# Side-chain replacements in a minibinder against a rhodanese-like protein

An arginine stood out at one end of the binding site, its long, charged side chain next to a hydrophobic patch of valines and a phenylalanine. The target was a rhodanese-like domain-containing protein from Pseudonocardiaceae, and the binder was a helical miniprotein of 80 residues. All structures and binding outcomes described here were computed, and none was measured.

Target sequence: MQVKEIDVDGFASARDGFEVLDVRSPEEFASGHVPGAVNVPLPGLGAVAGRFAGQRVFVICQSGGRSATAARTLTAAGADATSVAGGTAGWLESGRRVDTGL

Starting binder sequence: SKEEKKRVKKLAKELTEMIKKLEEFRKKGIYSEEILKKYKEMLEERKKETKKIKPKYSLELDFLIVGIEYMIEKYEKKLQ

The predicted pose of the binder on its target:
Amino acid sequence: MQVKEIDVDGFASARDGFEVLDVRSPEEFASGHVPGAVNVPLPGLGAVAGRFAGQRVFVICQSGGRSATAARTLTAAGADATSVAGGTAGWLESGRRVDTGL
Amino acid sequence: SKEEKKRVKKLAKELTEMIKKLEEFRKKGIYSEEILKKYKEMLEERKKETKKIKPKYSLELDFLIVGIEYMIEKYEKKLQ
Repeated sequence: MQVKEIDVDGFASARDGFEVLDVRSPEEFASGHVPGAVNVPLPGLGAVAGRFAGQRVFVICQSGGRSATAARTLTAAGADATSVAGGTAGWLESGRRVDTGL
Repeated sequence: SKEEKKRVKKLAKELTEMIKKLEEFRKKGIYSEEILKKYKEMLEERKKETKKIKPKYSLELDFLIVGIEYMIEKYEKKLQ
């Protein structure tokens, strides 16, 4: 199954009004994350994936690998999930602000 | 309801403090079976309380619980 993907600049333009799921560890999230993102570590995503059925969501990790996996899980649960290519690392490299903490 | 939202806020605060403490233990290298048992019990109690809350209000709590489960699993592996 092809995973929907968007680059960091496209994500920044499109994200308003939609959930952003950060599937990294709580420790990674706390060290810096996209403003407004919610942390749902990938191993536990299945437990809550159905809550996003029928919704457009963006999924981000550190560099793109975990978020592609997460997007497949969310899509299987009925969400319109898009993985952010380049991840939080790409977000930072673009000069955009992050929040810290939980 | 107003009271249900207040319960959500209280639970969210408690769950967030659990995450902060587990991160502190990780940073300081503090690992013991007593702490592991305590945090498993604390999590189970809060999971039961969260199930009493309408799904509309419990999403934040569910995310925090997933995070704590992840951290407890990592803690347990490190202890072994």

In the starting model, binder helix 3 ran from target Arg51 across the hydrophobic patch to target Pro26, while helix 1 met target Glu27 and Leu102. Each variant was compared with the parent sequence, meaning the best design at that point. Residues belong to the binder unless assigned to the target.

## Helix 3 and the hydrophobic patch

The replacement p.Phe63Leu was predicted to strengthen binding greatly. On helix 3, Phe63 had rested against target Val38, Val40, Val48 and Phe52. Leu63 retained target Val48 and Phe52, and elsewhere Glu23 gained contact with target Leu102. The smaller, more flexible side chain may have let the binder settle better while keeping the patch covered with nonpolar atoms. This variant became the parent sequence.

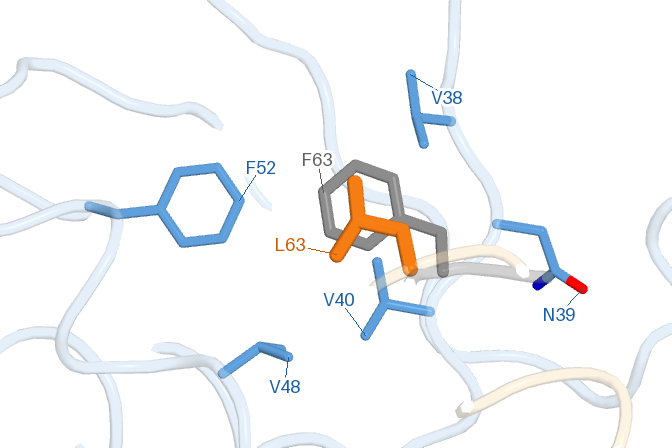
The p.Phe63Leu replacement, with the old side chain in gray, the new one in orange, and target Val38, Asn39, Val40, Val48 and Phe52 in blue. These views use one predicted model apiece and draw its polar contacts as dashes; the discussion ignores those that don't recur across predictions.

One turn earlier on the helix, p.Leu59Val was predicted to destabilize the complex severely. Leu59 had lain against target Arg51, whereas the valine variant could not be placed reliably. Arginine offers a nonpolar stalk beneath its charged tip, which the shorter valine may have failed to reach.

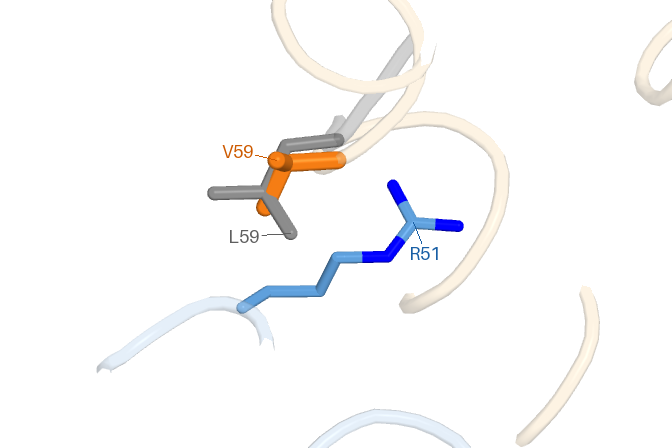
The p.Leu59Val replacement beside target Arg51.

The combination p.Glu41Ile + p.Ser58Tyr + p.Asp62Trp was predicted to weaken binding sharply. Glu41, on helix 2, had made no lasting target contact, Ser58 had grazed target Arg51, and Asp62 had formed a salt bridge with it. No dependable binding mode emerged. Losing the charge pair was a plausible cause, although the replacements were not separated.

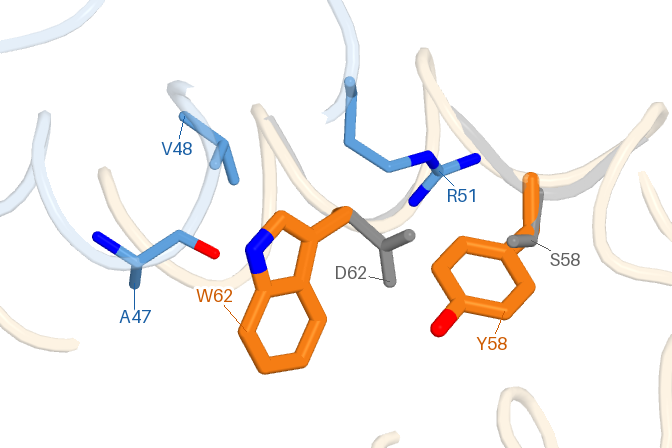
The p.Asp62Trp and p.Ser58Tyr replacements, overlaid on the parent pose, with target Ala47, Val48 and Arg51.

With p.Val66Phe, a large destabilization of the complex was predicted. Val66, on helix 3, had sat against target Gly44, and the variant's position on the target was uncertain. Because glycine lacks a side chain, a helix can approach it closely, which probably left too little room for an aromatic ring.

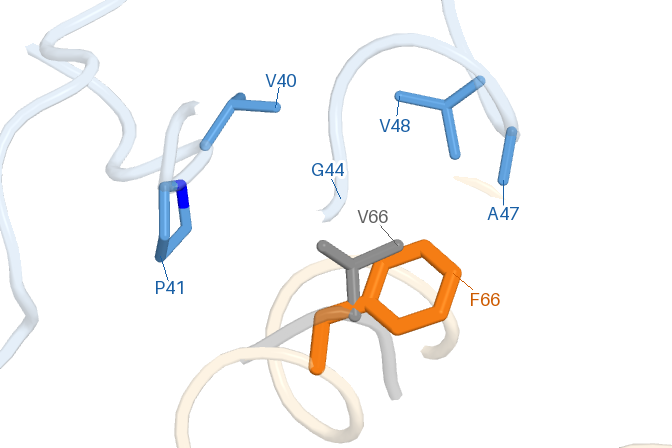
The p.Val66Phe replacement among target Val40, Pro41, Gly44 and Val48.

Toward the end of helix 3, p.Lys74Tyr was predicted to weaken binding. Lys74 had no consistent partner on the target, and Tyr74 only brushed target Glu27. The contacts did not explain the decline, though removing a positive charge near that glutamate may have contributed.

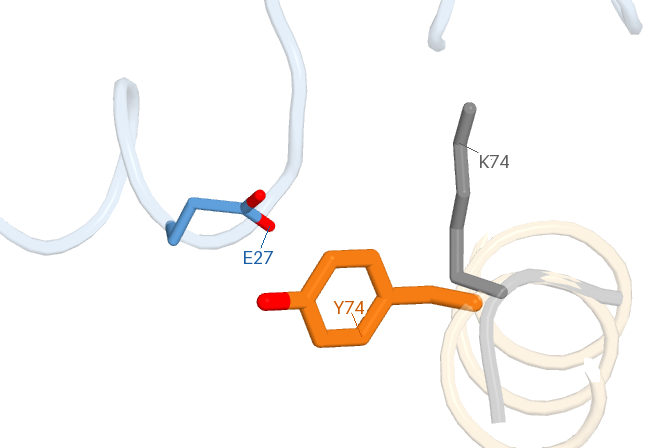
The p.Lys74Tyr replacement near target Glu27.

The variant p.Arg26Lys + p.Leu63Gln + p.Tyr70Met was predicted to destabilize the complex markedly. In the parent sequence, Arg26 on helix 1 paired with target Glu27, Leu63 touched target Val48 and Phe52, and Tyr70 on helix 3 covered target Ser25, Pro26, Pro41 and Pro43. The variant yielded no trustworthy arrangement. A polar amide on the hydrophobic patch and the missing ring were both possible causes.

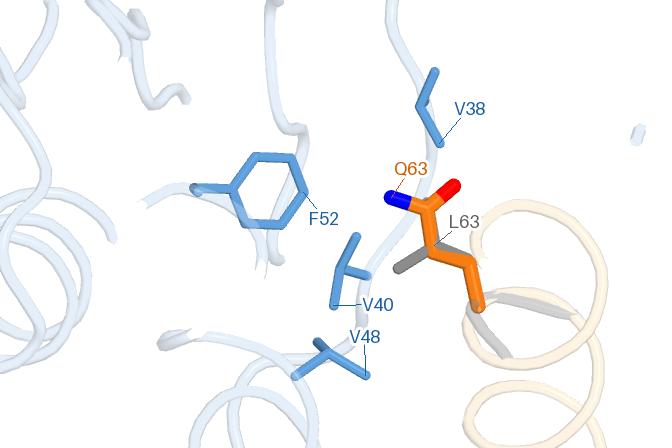
The p.Leu63Gln replacement, superimposed on the parent pose, with target Val38, Val40, Val48 and Phe52.

## Helix 3 opposite target Arg51 and Gly44

The replacement p.Leu59Asp was predicted to weaken binding greatly. Leucine's contact with target Arg51 gave way to a poorly defined interface. An aspartate can pair with arginine in principle, but this position seemed to need nonpolar packing, and a new acid close to Asp62 may also have introduced repulsion.

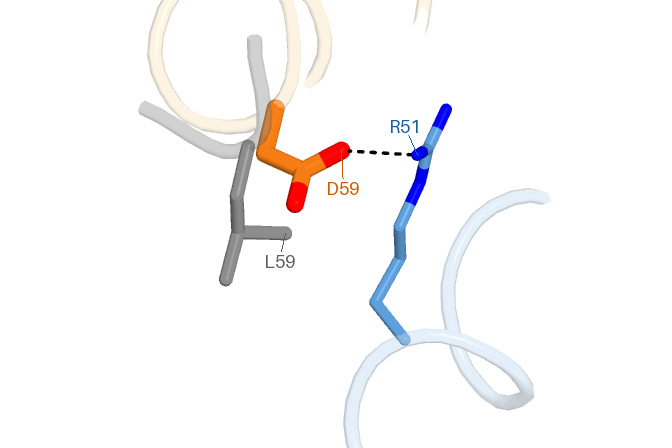
The p.Leu59Asp replacement facing target Arg51.

For p.Val66Asn, the prediction was a much less stable complex. Valine had fitted against target Gly44, while the asparagine variant found no well-supported placement. The two residues are similar in size, so the likelier problem was burying an amide without suitable hydrogen-bond partners, perhaps compounded by asparagine's low helix propensity.

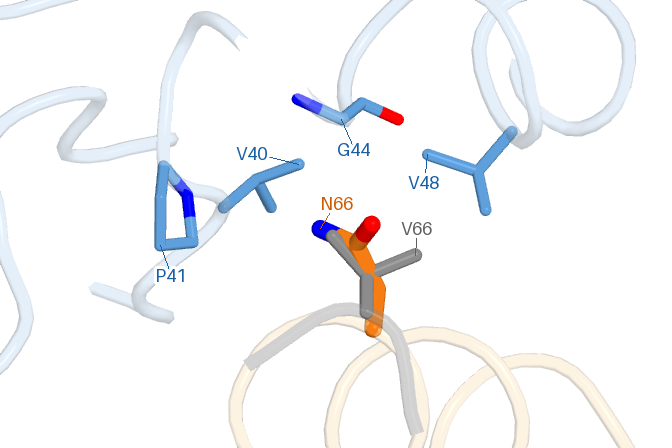
The p.Val66Asn replacement with target Val40, Pro41, Gly44 and Val48.

Introducing p.Leu59Trp was predicted to destabilize the complex severely. Where leucine had leaned on target Arg51, no contacts could be assigned with assurance. Hydrophobicity alone was apparently insufficient, and the indole may have been too large for the space.

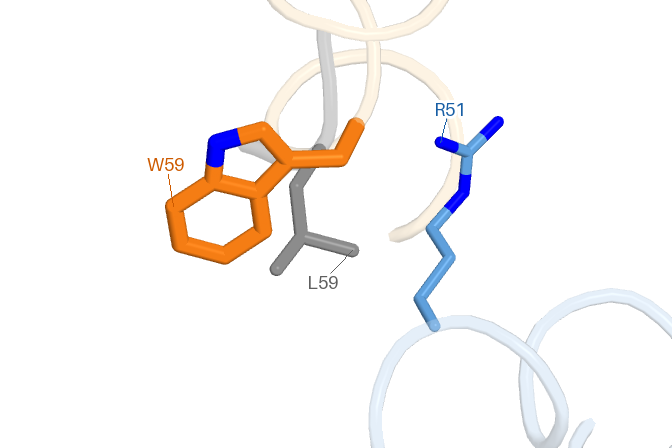
The p.Leu59Trp replacement next to target Arg51.

Together, p.Thr50Ile + p.Leu59Arg + p.Tyr70Ser were predicted to weaken binding sharply. Thr50, on helix 2, had no regular contact with the target. The other replacements put a positive charge beside target Arg51 and removed the ring that covered the target prolines. Either could account for the unresolved binding mode.

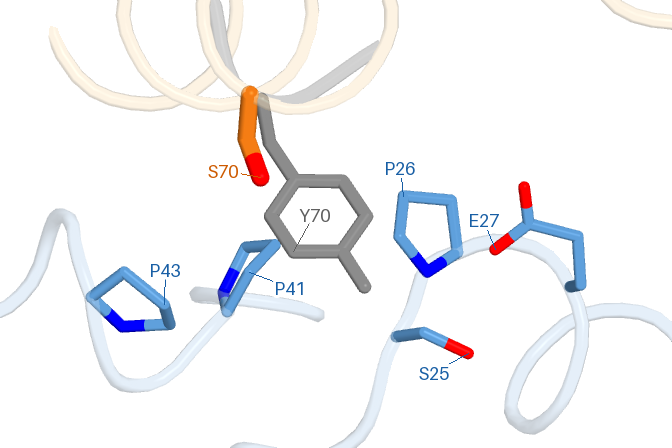
The p.Tyr70Ser replacement, laid over the parent pose, with target Ser25, Pro26, Pro41 and Pro43.

On its own, p.Asp62Tyr was predicted to destabilize the complex greatly. It removed the carboxylate that bridged to target Arg51, and the binder no longer docked convincingly. This suggested that the salt bridge mattered, although tyrosine's bulk could have added to the penalty.

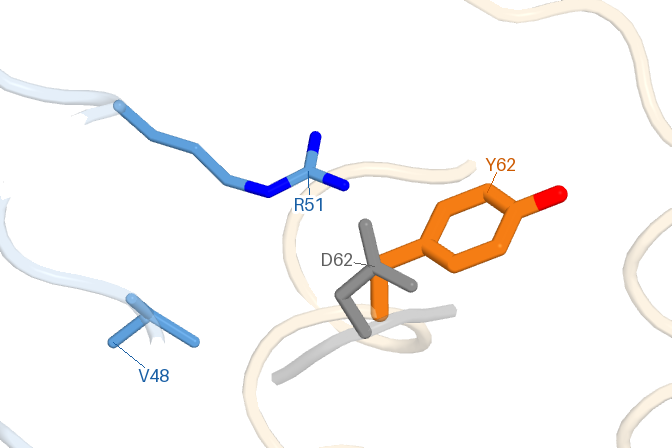
The p.Asp62Tyr replacement with target Val48 and Arg51.

## The two ends of the interface

On helix 1, p.Arg26Lys was predicted to weaken binding. Lysine preserved both the packing and the salt bridge with target Glu27. However, Glu23 moved away from target Glu27 and Leu102, and Leu63 lost target Phe52. Arginine's longer reach and broader charged group may therefore have helped position the binder.

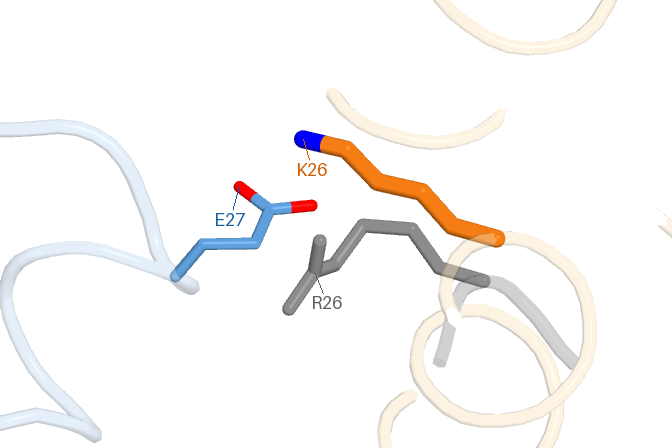
The p.Arg26Lys replacement opposite target Glu27.

The set p.Pro55Lys + p.Leu59Arg + p.Val66Ile was predicted to destabilize the complex markedly. Pro55, at the start of helix 3, had formed a backbone hydrogen bond to target Arg51, Leu59 had touched the same residue, and Val66 had met target Gly44. The variant's orientation was indeterminate. Added positive charge around the target arginine was a likely burden, but the effect of isoleucine remained unknown.

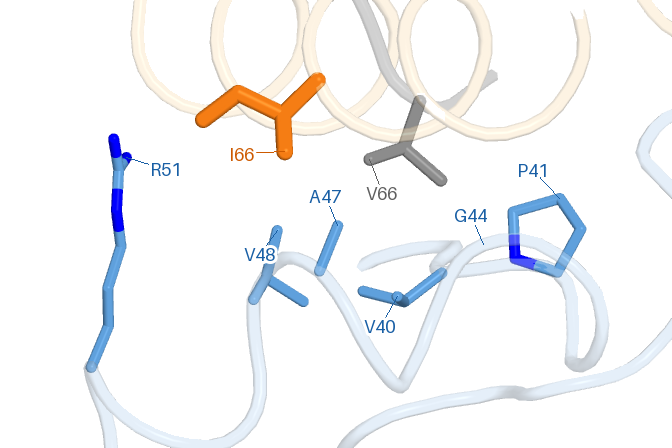
The p.Val66Ile replacement with target Val40, Pro41, Gly44, Val48 and Arg51.

The replacement p.Tyr70Arg was predicted to weaken binding severely. Tyrosine had spanned target Ser25, Pro26, Pro41 and Pro43, and arginine produced no credible docked structure. Aromatic faces stack well on proline rings, an interaction that a flexible, charged side chain probably could not reproduce.

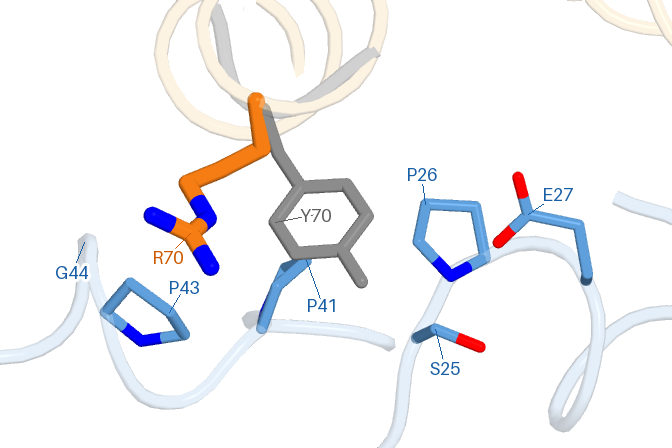
The p.Tyr70Arg replacement, overlaid on the parent pose, with target Ser25, Pro26, Pro41 and Pro43.

With p.Leu59Phe, the complex was predicted to be greatly destabilized. Phe59 kept the contact with target Arg51 and reached target Phe52, but Leu63 lost its own contact with that residue. The ring may have crowded its neighbor. Taken with the other replacements at position 59, this pointed to a preference for leucine's particular size and shape.

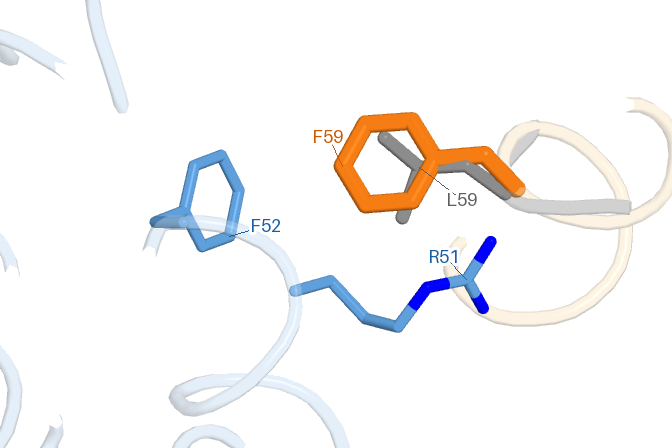
The p.Leu59Phe replacement with target Arg51 and Phe52.

## Helix 1 and the adjoining face of helix 3

The combination p.Glu23Ile + p.Ser58Thr + p.Val66Ala was predicted to stabilize the complex. Glu23 had touched target Leu102 and held a negative charge near target Glu27, whereas Ile23 nestled against that glutamate. Thr58, like serine, only skimmed target Arg51, and Ala66 traded valine's packing for faint contacts with target Val40, Pro41 and Gly44. Elsewhere, Thr16 gained target Leu102, and Leu63 exchanged target Phe52 for target Val38. Relief of charge repulsion was a reasonable explanation, though it was not isolated. All three replacements entered the parent sequence.

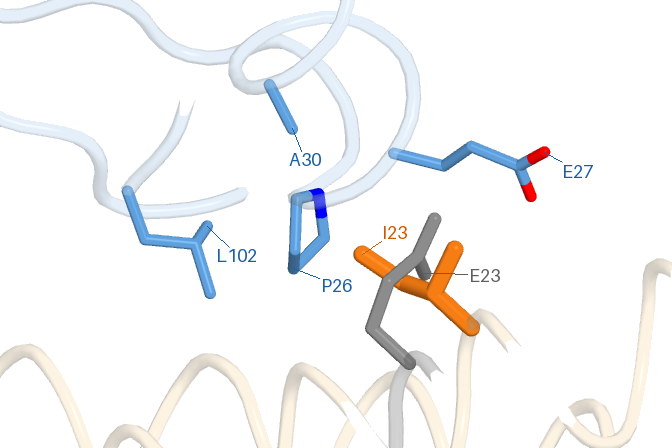
The p.Glu23Ile replacement with target Pro26, Glu27, Ala30 and Leu102.

The variant p.Lys20Arg + p.Ile23Val + p.Thr58Ser was predicted to weaken binding greatly. On helix 1, Lys20 had lain against target Leu102, which Arg20 scarcely reached. Val23 still met target Glu27, and Ser58 stayed at the fringe of target Arg51. Ile19 gained target Pro26, Ala66 closed on target Gly44, and Leu63 shifted from target Val38 back to target Phe52. Looser packing at target Leu102 may have mattered, but these modest shifts did not explain so large a loss.

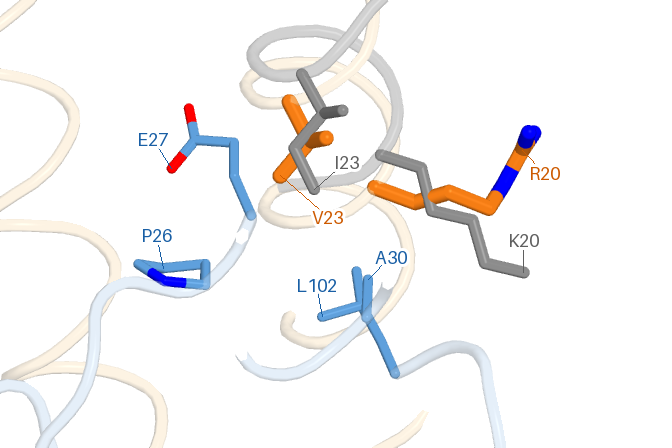
The p.Ile23Val and p.Lys20Arg replacements with target Pro26, Glu27, Ala30 and Leu102.

The reversion p.Ala66Val was predicted to strengthen binding. Alanine's glancing contacts with target Val40, Pro41 and Gly44 gave way to firm packing against the glycine, suggesting that valine filled the gap better. The earlier three-part gain thus probably arose at position 23, position 58 or both, in spite of the alanine. Val66 was carried forward.

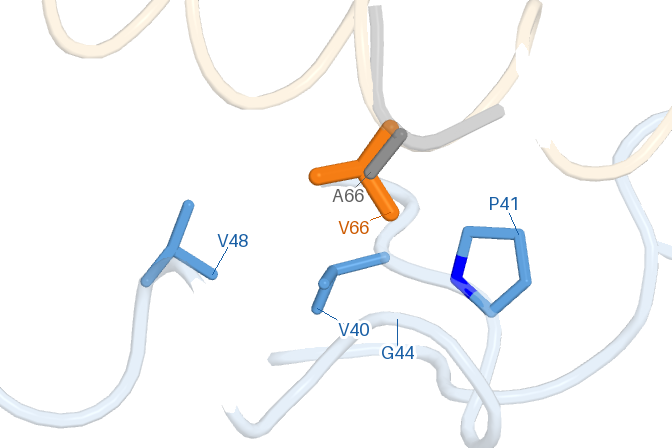
The p.Ala66Val replacement with target Val40, Pro41, Gly44 and Val48.

On helix 1, p.Thr16Arg was predicted to leave binding essentially unchanged. Arg16 maintained threonine's contact with target Leu102 and added a hydrogen bond to its backbone. The cost of ordering a long side chain may have offset that bond, and the parent sequence was retained.

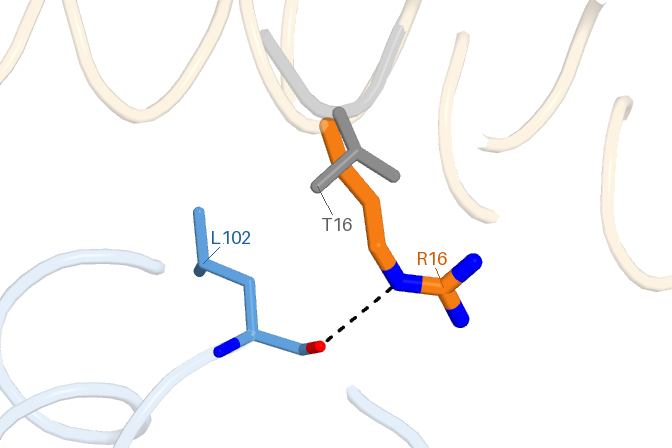
The p.Thr16Arg replacement beside target Leu102.

## The interface as a whole

The best design overall carried p.Glu23Ile + p.Ser58Thr + p.Phe63Leu. It was predicted to bind much more strongly than the starting design, with a well-defined modelled interface.

Final binder sequence: SKEEKKRVKKLAKELTEMIKKLIEFRKKGIYSEEILKKYKEMLEERKKETKKIKPKYTLELDLLIVGIEYMIEKYEKKLQ

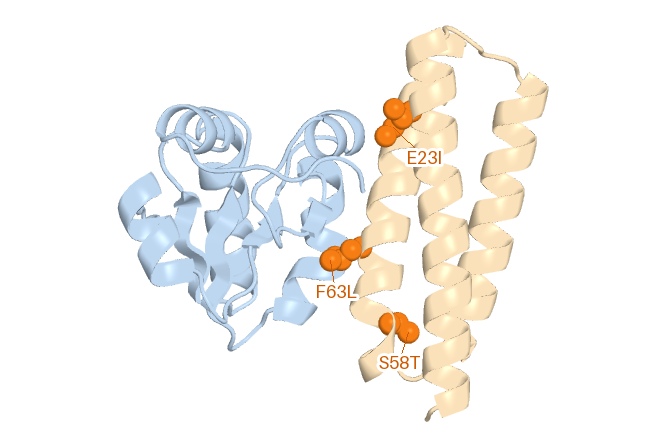
The whole final complex, with the target in pale blue, the binder in pale orange, and side chains that differ from the start as orange spheres.

The predictions favored a binder that engaged target Arg51 with a backbone hydrogen bond from Pro55, nonpolar packing from Leu59 and a salt bridge from Asp62. Further along helix 3, they favored leucine over phenylalanine at position 63 against the target valines, a compact valine at 66 opposite target Gly44, and tyrosine at 70 over the target prolines, with Met71 alongside. On helix 1, they favored arginine at 26 to pair with target Glu27 and, less certainly, isoleucine in place of an acid at 23. Thr16, Ile19 and Lys20 gathered around target Leu102.

The predictions argued against shorter, charged or aromatic residues at position 59, aromatics in place of Asp62, a bulky, polar or very small residue at 66, and loss of the ring at 70. They also favored keeping Lys74 over a tyrosine. Across the site, matching each side chain's size and charge to its surroundings appeared to count for more than adding contacts.